Q: The target is acyl carrier protein from Eisenbergiella: METVQEKVIHLIQKIGVEEEVKPEASLMDDLGLESLQIYTMLSDLEILFSIRIPEKVLMRVDTVQDMVNEIQKILGVS

The starting antibody Fv is: VH: EVQLQQSGTVLARPGASVKMSCEASGYTSDLNVIHWLKKRPGQGLEWIGTIIAFLGETSYNQRFKGKAKLTAVTSTSTAYMELSSLTNEDSAVYYCTRGDPLLGGGKTLAYWGQGTTLTVSS VL: DIQMTQTTSSLSASLGDRVTISCRASQDIEDELTWYQQKPDGTVKLLIYYASNLHSGVPSRFSGSGSGTDYSLTISNLEQEDVANYFCQQTYDFPLTFGGGTKLEIK

Predicted complex (target, then binder):
Amino acid sequence: METVQEKVIHLIQKIGVEEEVKPEASLMDDLGLESLQIYTMLSDLEILFSIRIPEKVLMRVDTVQDMVNEIQKILGVS
Amino acid sequence: EVQLQQSGTVLARPGASVKMSCEASGYTSDLNVIHWLKKRPGQGLEWIGTIIAFLGETSYNQRFKGKAKLTAVTSTSTAYMELSSLTNEDSAVYYCTRGDPLLGGGKTLAYWGQGTTLTVSS
Amino acid sequence: DIQMTQTTSSLSASLGDRVTISCRASQDIEDELTWYQQKPDGTVKLLIYYASNLHSGVPSRFSGSGSGTDYSLTISNLEQEDVANYFCQQTYDFPLTFGGGTKLEIK
């Protein structure tokens, strides 16, 4: 059974990031994701977890771990 | 352009199972999100579930958990839906659809298959 | 679940008319509203996403408007090819849900 973190990292890795995706990596600065790819990633995460991710969440997200934390909040897990 | 070709009409008896297919073709090199929908006469569409094909991950409408099983084979760009324990209520037209990240994300139904008609009768 | 309601199930109009089709959500969906056209042969096309964005290749006589819970599709200068079923979908939350549709006929 994969954790939220493992599922998020797996999805990001499959988008097209070839090197290992680390939790501390910045989505834009370290992983090189563009705005469109980030919005696509959000849509895929909503489907994967069957949740709504409000657009304002992006204001609090810089790293992979930031995204994991926000999803954990929505799901009610820590 | 993306095209979705669905398998043909199915006649089935109550209690049986059926597996229908949705083959994607066109300019995509990767499978995207595939949604499955049910349309009965005189009723609106119902969302059955979604598969994120490159992950093999699925999300189901609670109403269809245990009824529908979604799978995909990325090497042939084909998604499948299996419906089990068929009843008269399963008689419907079933659509596969694909999202497009550029058109409002994966939840927008940008490309549609032609539909597969399932008739369940005794 | 978010219920989507199209109170008008069928509509008859004349060539050249302007018609408006309504869609109401049971809660605020923040413009995450999509319109589709299903032709009599069964083919379905995306018309409008995010309430008002016209999909490429869709004639400019189609437009979408609204916010919050109330949304509309407007078709100006009706043509024979516009004979179809028009339905809305919310993309705001799961499960994805749809309006019951409005069938448009030309007199």

A: Every structure and outcome here is a computed prediction, not an experimental measurement.

Q: Numbering each chain sequentially, the first step is heavy p.Leu102Gly in CDR-H3, where the leucine rests against target Leu36. What happens?

A: The mutation is expected to hurt, so the starting design remains the baseline. No reliable binding arrangement emerges. Glycine may give up a hydrophobic contact while loosening the loop.

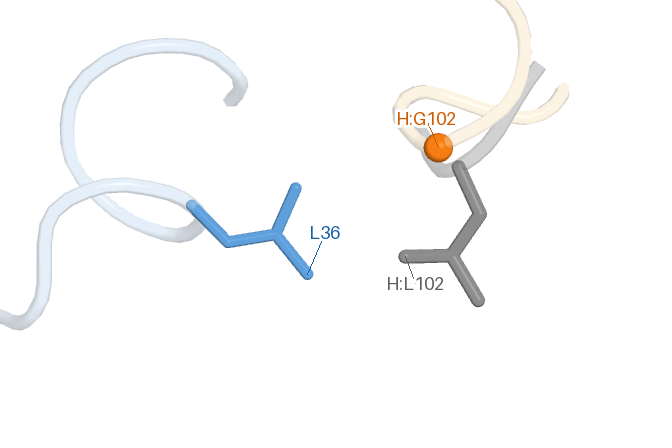
Heavy p.Leu102Gly is overlaid on the baseline pose near target Leu36, with the old side chain gray, the new orange and the target blue. The close-ups each come from a single predicted structure, whose polar contacts are dashed; some don't hold up in repeat predictions, and the text doesn't count them.

Q: What about heavy p.Glu57Pro + p.Pro101Gly + p.Gly106Ile? Glu57 in CDR-H2 touches target Leu48; in CDR-H3, Pro101 meets target Thr40 and the Gly106 backbone hydrogen-bonds to target Ser43.

A: The set is computed to be unfavorable and is dropped. Its placement is uncertain. Each mutation adds or removes a proline or glycine, which could reshape the loops, but none can be singled out.

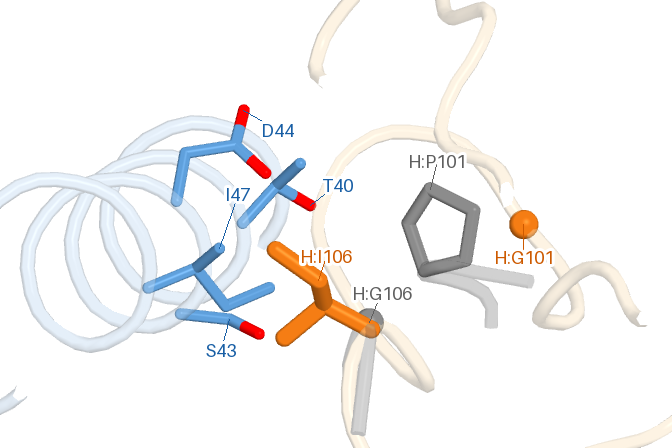
Heavy p.Gly106Ile + p.Pro101Gly is overlaid on the baseline pose beside target Thr40, Ser43, Asp44 and Ile47.

Q: And heavy p.Phe54Asp, replacing a CDR-H2 ring that lies against target Lys14?

A: This is expected to help and becomes the baseline. The pose shifts, and Asp54 only grazes Lys14. An acid may suit that positive neighborhood, though no salt bridge appears to explain the gain.

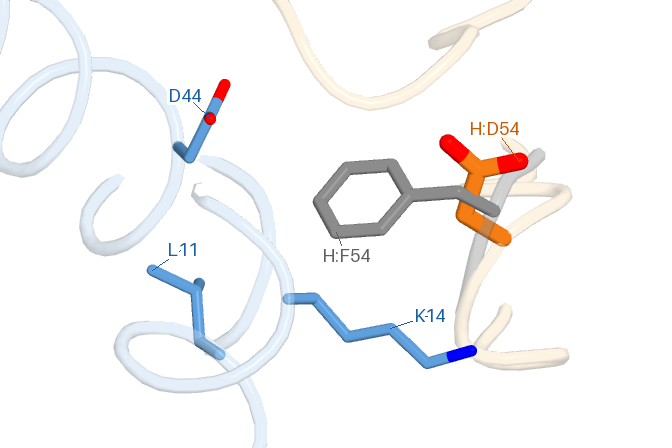
Heavy p.Phe54Asp is shown with target Leu11, Lys14 and Asp44.

Q: Next is heavy p.Asp30His + p.His35Val + p.Ile52Trp. In CDR-H1, Asp30 has no lasting contact and His35 brushes target Ile47; Ile52 in CDR-H2 sits against target Ile47 and Leu48.

A: Together they are expected to hurt badly and are discarded. The variant has no dependable pose. Tryptophan might crowd the hydrophobic patch, but its effect is not isolated.

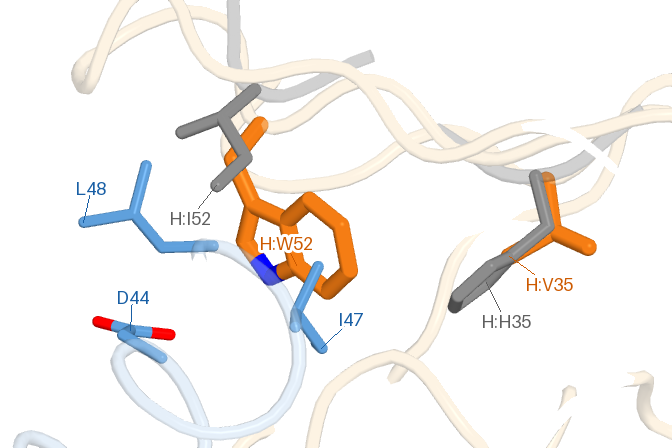
Heavy p.Ile52Trp + p.His35Val is overlaid on the baseline pose near target Asp44, Ile47 and Leu48.

Q: How does heavy p.Leu55Phe + p.Gly106Arg + p.Lys107Ile fare? Leu55 in CDR-H2 covers target His10, Leu11 and Lys14. In CDR-H3, Gly106 hydrogen-bonds to target Ser43, and Lys107 forms a salt bridge with target Glu46.

A: It is computed to be strongly unfavorable, and the baseline stands. No trustworthy pose results. Isoleucine cannot keep the salt bridge, which is one possible cause among several.

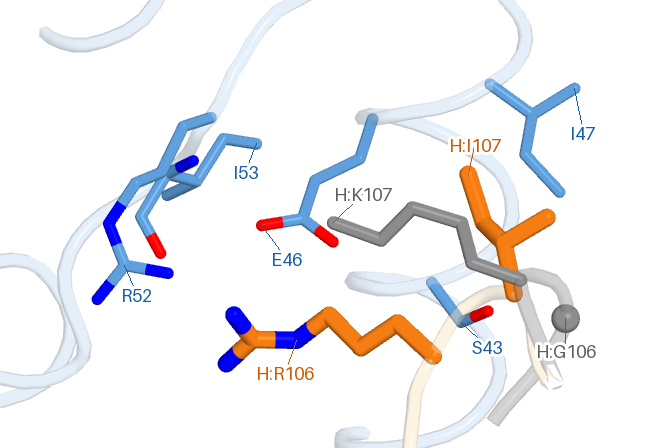
Heavy p.Gly106Arg + p.Lys107Ile is overlaid on the baseline pose by target Ser43, Glu46, Ile47 and Arg52.

Q: What about heavy p.Leu55Trp alone, at that same contact with target His10, Leu11 and Lys14?

A: It is expected to hurt, so leucine stays. Tryptophan hydrogen-bonds to target Glu2 and touches His10, Leu11 and Leu48, but heavy Pro101 and Leu102 lose their packing with target Thr40 and Leu36. Accommodating the larger ring seems to cost contacts elsewhere.

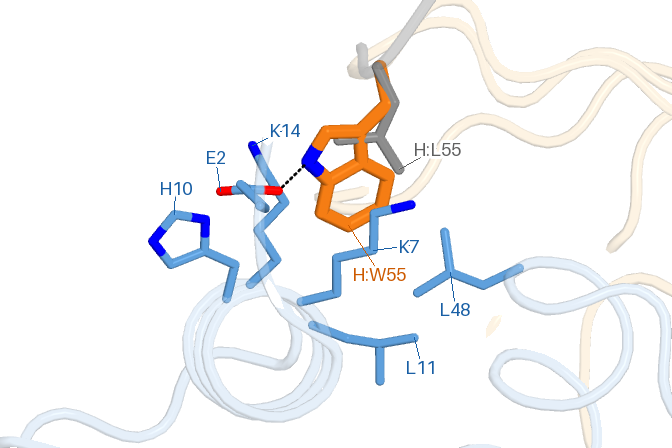
Heavy p.Leu55Trp is shown near target Glu2, His10, Leu11, Lys14 and Leu48, with the old binder overlaid on the new pose.

Q: Heavy p.Leu103Gly changes a CDR-H3 residue with no consistent target contact. What follows?

A: The mutation is computed to be favorable and joins the baseline. Gly103 makes no stable contact either, but heavy Lys107 now leans on target Ile47. The benefit may be indirect, with glycine letting the loop settle differently.

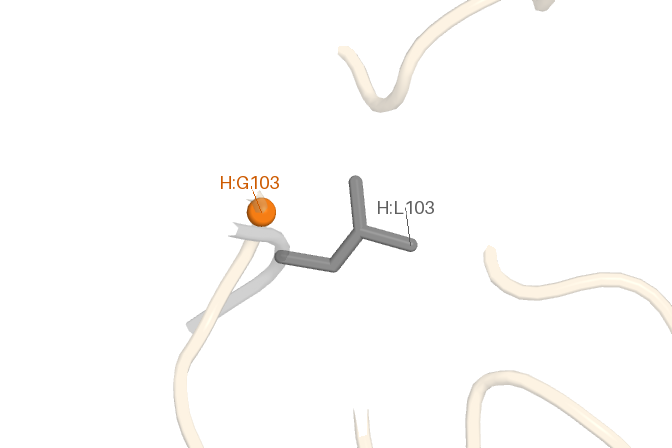
Heavy p.Leu103Gly is shown with no target residue close enough to draw.

Q: Then comes heavy p.Asp30Gly + heavy p.Ile52Phe + light p.Phe94Met. Asp30 has no regular partner, Ile52 meets target Ile47 and Leu48, and Phe94 in CDR-L3 touches target Glu46, Ile47, Ser50 and Ile51.

A: This step is expected to help, and all three carry forward. Phe52 keeps both contacts and adds target Asp44, while Met94 retains Ile47 and Ser50. Heavy Asp54 settles against target Lys14, and heavy Glu57 gains packing and a salt bridge with target Lys7. Heavy Ser59 loses its hydrogen bond to target Ser50, and heavy Leu102 leaves target Leu36. A better fit across the helices may outweigh those losses, though no single mutation can take the credit.

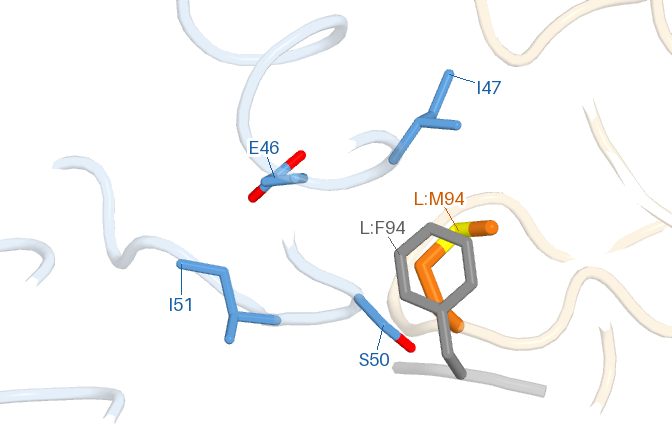
Light p.Phe94Met is shown with target Glu46, Ile47, Ser50 and Ile51.

Q: What of heavy p.Gly106Asp, where the glycine now just skims target Ser43 and Ile47?

A: That is expected to hurt considerably, so glycine remains. The variant cannot be placed with confidence. This spot may lack room for a side chain or need glycine's backbone freedom, which also fits the earlier sets containing isoleucine and arginine here.

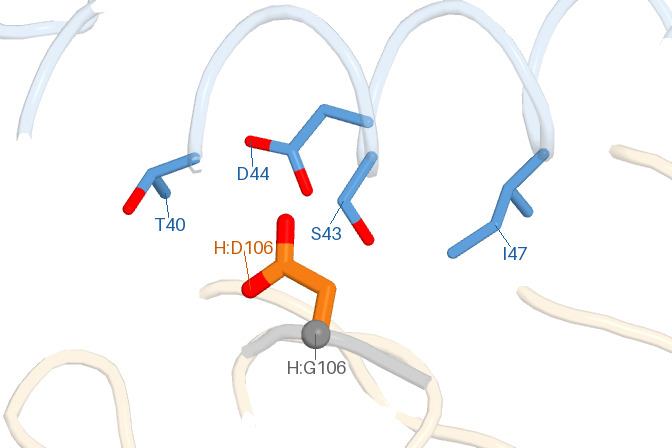
Heavy p.Gly106Asp is overlaid on the baseline pose beside target Thr40, Ser43, Asp44 and Ile47.

Q: How does heavy p.Leu55Trp do on the current baseline, where leucine still covers target His10, Leu11 and Lys14?

A: Here it is computed to be highly unfavorable and is again dropped. The pose shifts, putting tryptophan against target Lys7 and Phe49. Heavy Leu31 loses target Leu11 and Lys14, and heavy Glu57 loses its packing with Lys7. The ring is probably too bulky for leucine's place.

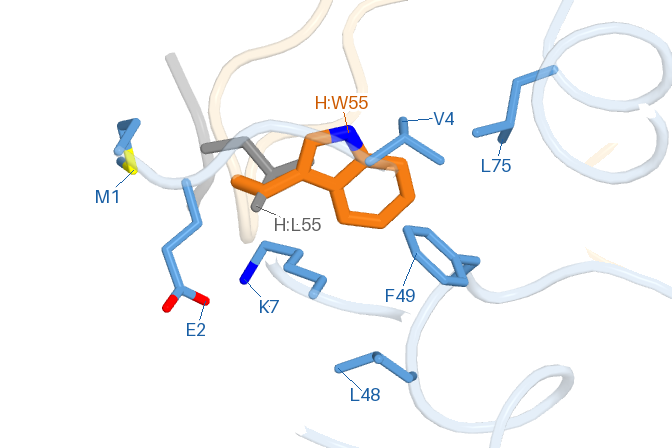
Heavy p.Leu55Trp is shown near target Glu2, Lys7, Leu48 and Phe49, with the old binder overlaid on the new pose.

Q: And light p.Glu30Gln in CDR-L1, where glutamate forms a salt bridge with target Arg52?

A: It is computed to be about neutral, leaving the baseline unchanged. Glutamine makes only slight contact with Arg52. Light Glu32 also pairs with that arginine, perhaps making this charge dispensable.

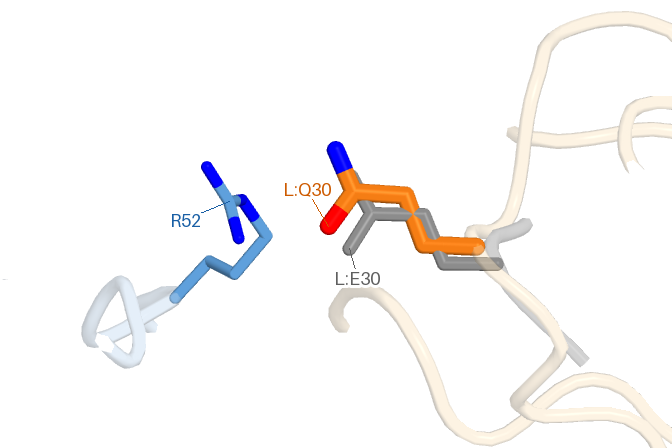
Light p.Glu30Gln is shown beside target Arg52.

Q: Next is heavy p.Val33Arg + heavy p.Glu57Pro + light p.Tyr92Lys. Val33 in CDR-H1 grazes target Asp44. Glu57 pairs with target Lys7, touches Leu48 and lies near the like-charged Glu2. Tyr92 in CDR-L3 rests against target Arg52 and hydrogen-bonds to it.

A: The combination is expected to hurt greatly and is not kept. Arg33 gains a salt bridge with Asp44, and heavy Lys107 adds packing with target Glu46, but Pro57 loses Lys7 and hardly reaches Leu48, while Lys92 only brushes Arg52. Those losses, and a positive charge near arginine, plausibly outweigh the gains.

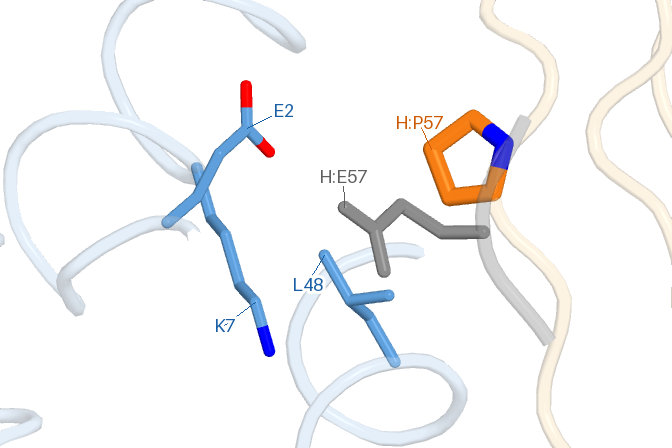
Heavy p.Glu57Pro is shown with target Glu2, Lys7 and Leu48.

Q: What about heavy p.Thr50Ala + heavy p.Leu55His + light p.Tyr92Phe? Thr50 in CDR-H2 touches target Ile47, Leu55 covers target His10, Leu11 and Lys14, and Tyr92 holds target Arg52.

A: This is computed to be very unfavorable, so the baseline holds. Ala50 scarcely reaches Ile47, His55 keeps only Lys14, and Phe92 meets Arg52 without the hydrogen bond. Heavy Glu57 also loses its salt bridge. Heavy His35 gains contact with Ile47, and the heavy Pro101 backbone hydrogen-bonds to target Thr40, apparently too little to offset the combined losses.

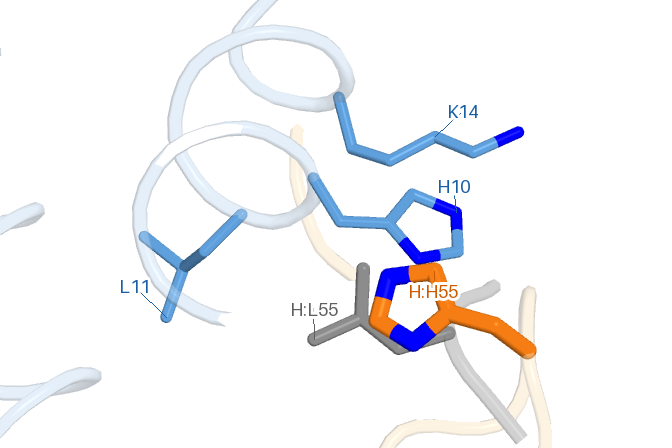
Heavy p.Leu55His is shown with target His10, Leu11 and Lys14.

Q: And heavy p.Phe52Leu + heavy p.Ser59Thr + light p.Tyr92Phe? Phe52 spans target Asp44, Ile47 and Leu48; Ser59 in CDR-H2 touches Ile47 and hydrogen-bonds to its backbone; Tyr92 engages target Arg52.

A: They are expected to hurt severely and are set aside. Leu52 loses Asp44, Thr59 keeps only the hydrogen bond, and Phe92 keeps only packing. Heavy Glu57 and light Met94 lose packing with target Lys7 and Ser50 respectively, and light Glu32 nears the like-charged target Glu46. The missing tyrosine hydroxyl is again a suspect, but it is never removed alone.

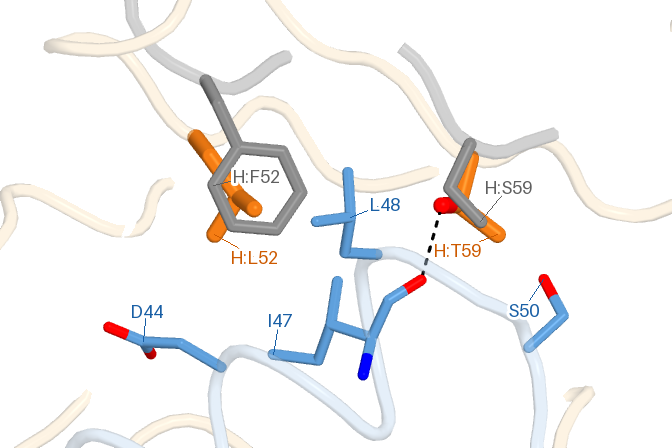
Heavy p.Phe52Leu + p.Ser59Thr is shown with target Asp44, Ile47, Leu48 and Ser50.

Q: What does heavy p.Pro101Leu do, with the proline now in faint contact with target Leu36 and Thr40?

A: It is computed to be unfavorable, and proline stays. Leu101 lies against Thr40, and heavy Leu102 regains Leu36, so the contacts do not explain the result. Proline's rigidity may support the loop.

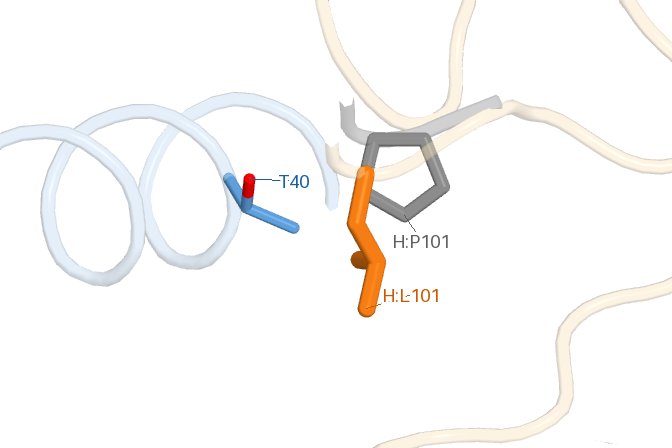
Heavy p.Pro101Leu is shown beside target Thr40.

Q: And heavy p.Val33Ile, where valine lightly touches target Asp44?

A: Little change is expected, so the baseline is retained. Isoleucine meets Asp44 more fully, and heavy Leu102 recovers target Leu36. Extra hydrocarbon beside an acid may simply offer little.

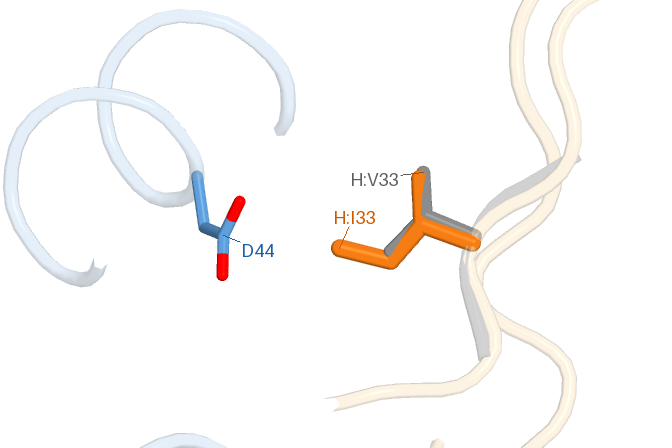
Heavy p.Val33Ile is shown beside target Asp44.

Q: Which design is best overall?

A: The one carrying heavy p.Asp30Gly + p.Ile52Phe + p.Phe54Asp + p.Leu103Gly and light p.Phe94Met. It is computed to be far more favorable than the start, with a confidently predicted interface.

Its sequence is: VH: EVQLQQSGTVLARPGASVKMSCEASGYTSGLNVIHWLKKRPGQGLEWIGTIFADLGETSYNQRFKGKAKLTAVTSTSTAYMELSSLTNEDSAVYYCTRGDPLGGGGKTLAYWGQGTTLTVSS VL: DIQMTQTTSSLSASLGDRVTISCRASQDIEDELTWYQQKPDGTVKLLIYYASNLHSGVPSRFSGSGSGTDYSLTISNLEQEDVANYFCQQTYDMPLTFGGGTKLEIK

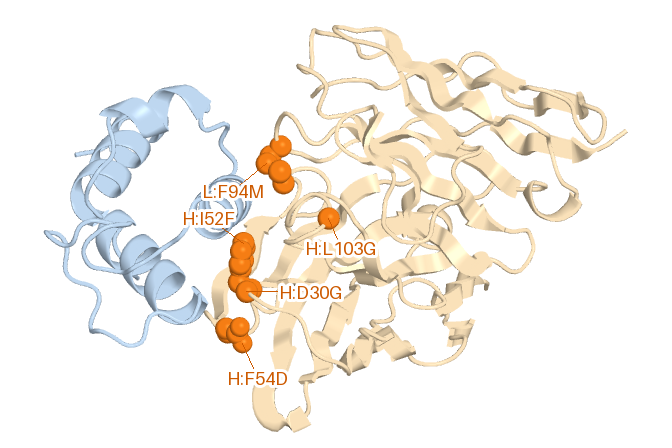
The whole final complex is shown with the target pale blue, the binder pale orange and side chains that differ from the start as orange spheres.

Q: What does this target want from a binder?

A: The predictions favor snug coverage of two helical patches. Around target Ile47 and Leu48 sit heavy Thr50, Phe52 and Ser59 and light Met94, combining small polar side chains with larger hydrophobic ones, although the phenylalanine and methionine are supported only as part of a set. At target Leu11 and Lys14, heavy Leu31 and Leu55 supply aliphatic surface, with aspartate preferred over phenylalanine at heavy 54.

Complementary charges surround these patches in the favored model: heavy Glu57 meets target Lys7, heavy Lys107 meets target Glu46, and light Glu30 and Glu32 meet target Arg52, alongside the ring and hydrogen bond of light Tyr92. The charge at light 30 appears optional.

In CDR-H3, the predictions favor keeping Pro101, Leu102 and Gly106, with glycine at 103. They argue against bulky rings at heavy 55, especially tryptophan, against adding a side chain at heavy 106, and against gaining one local contact at the expense of established ones elsewhere.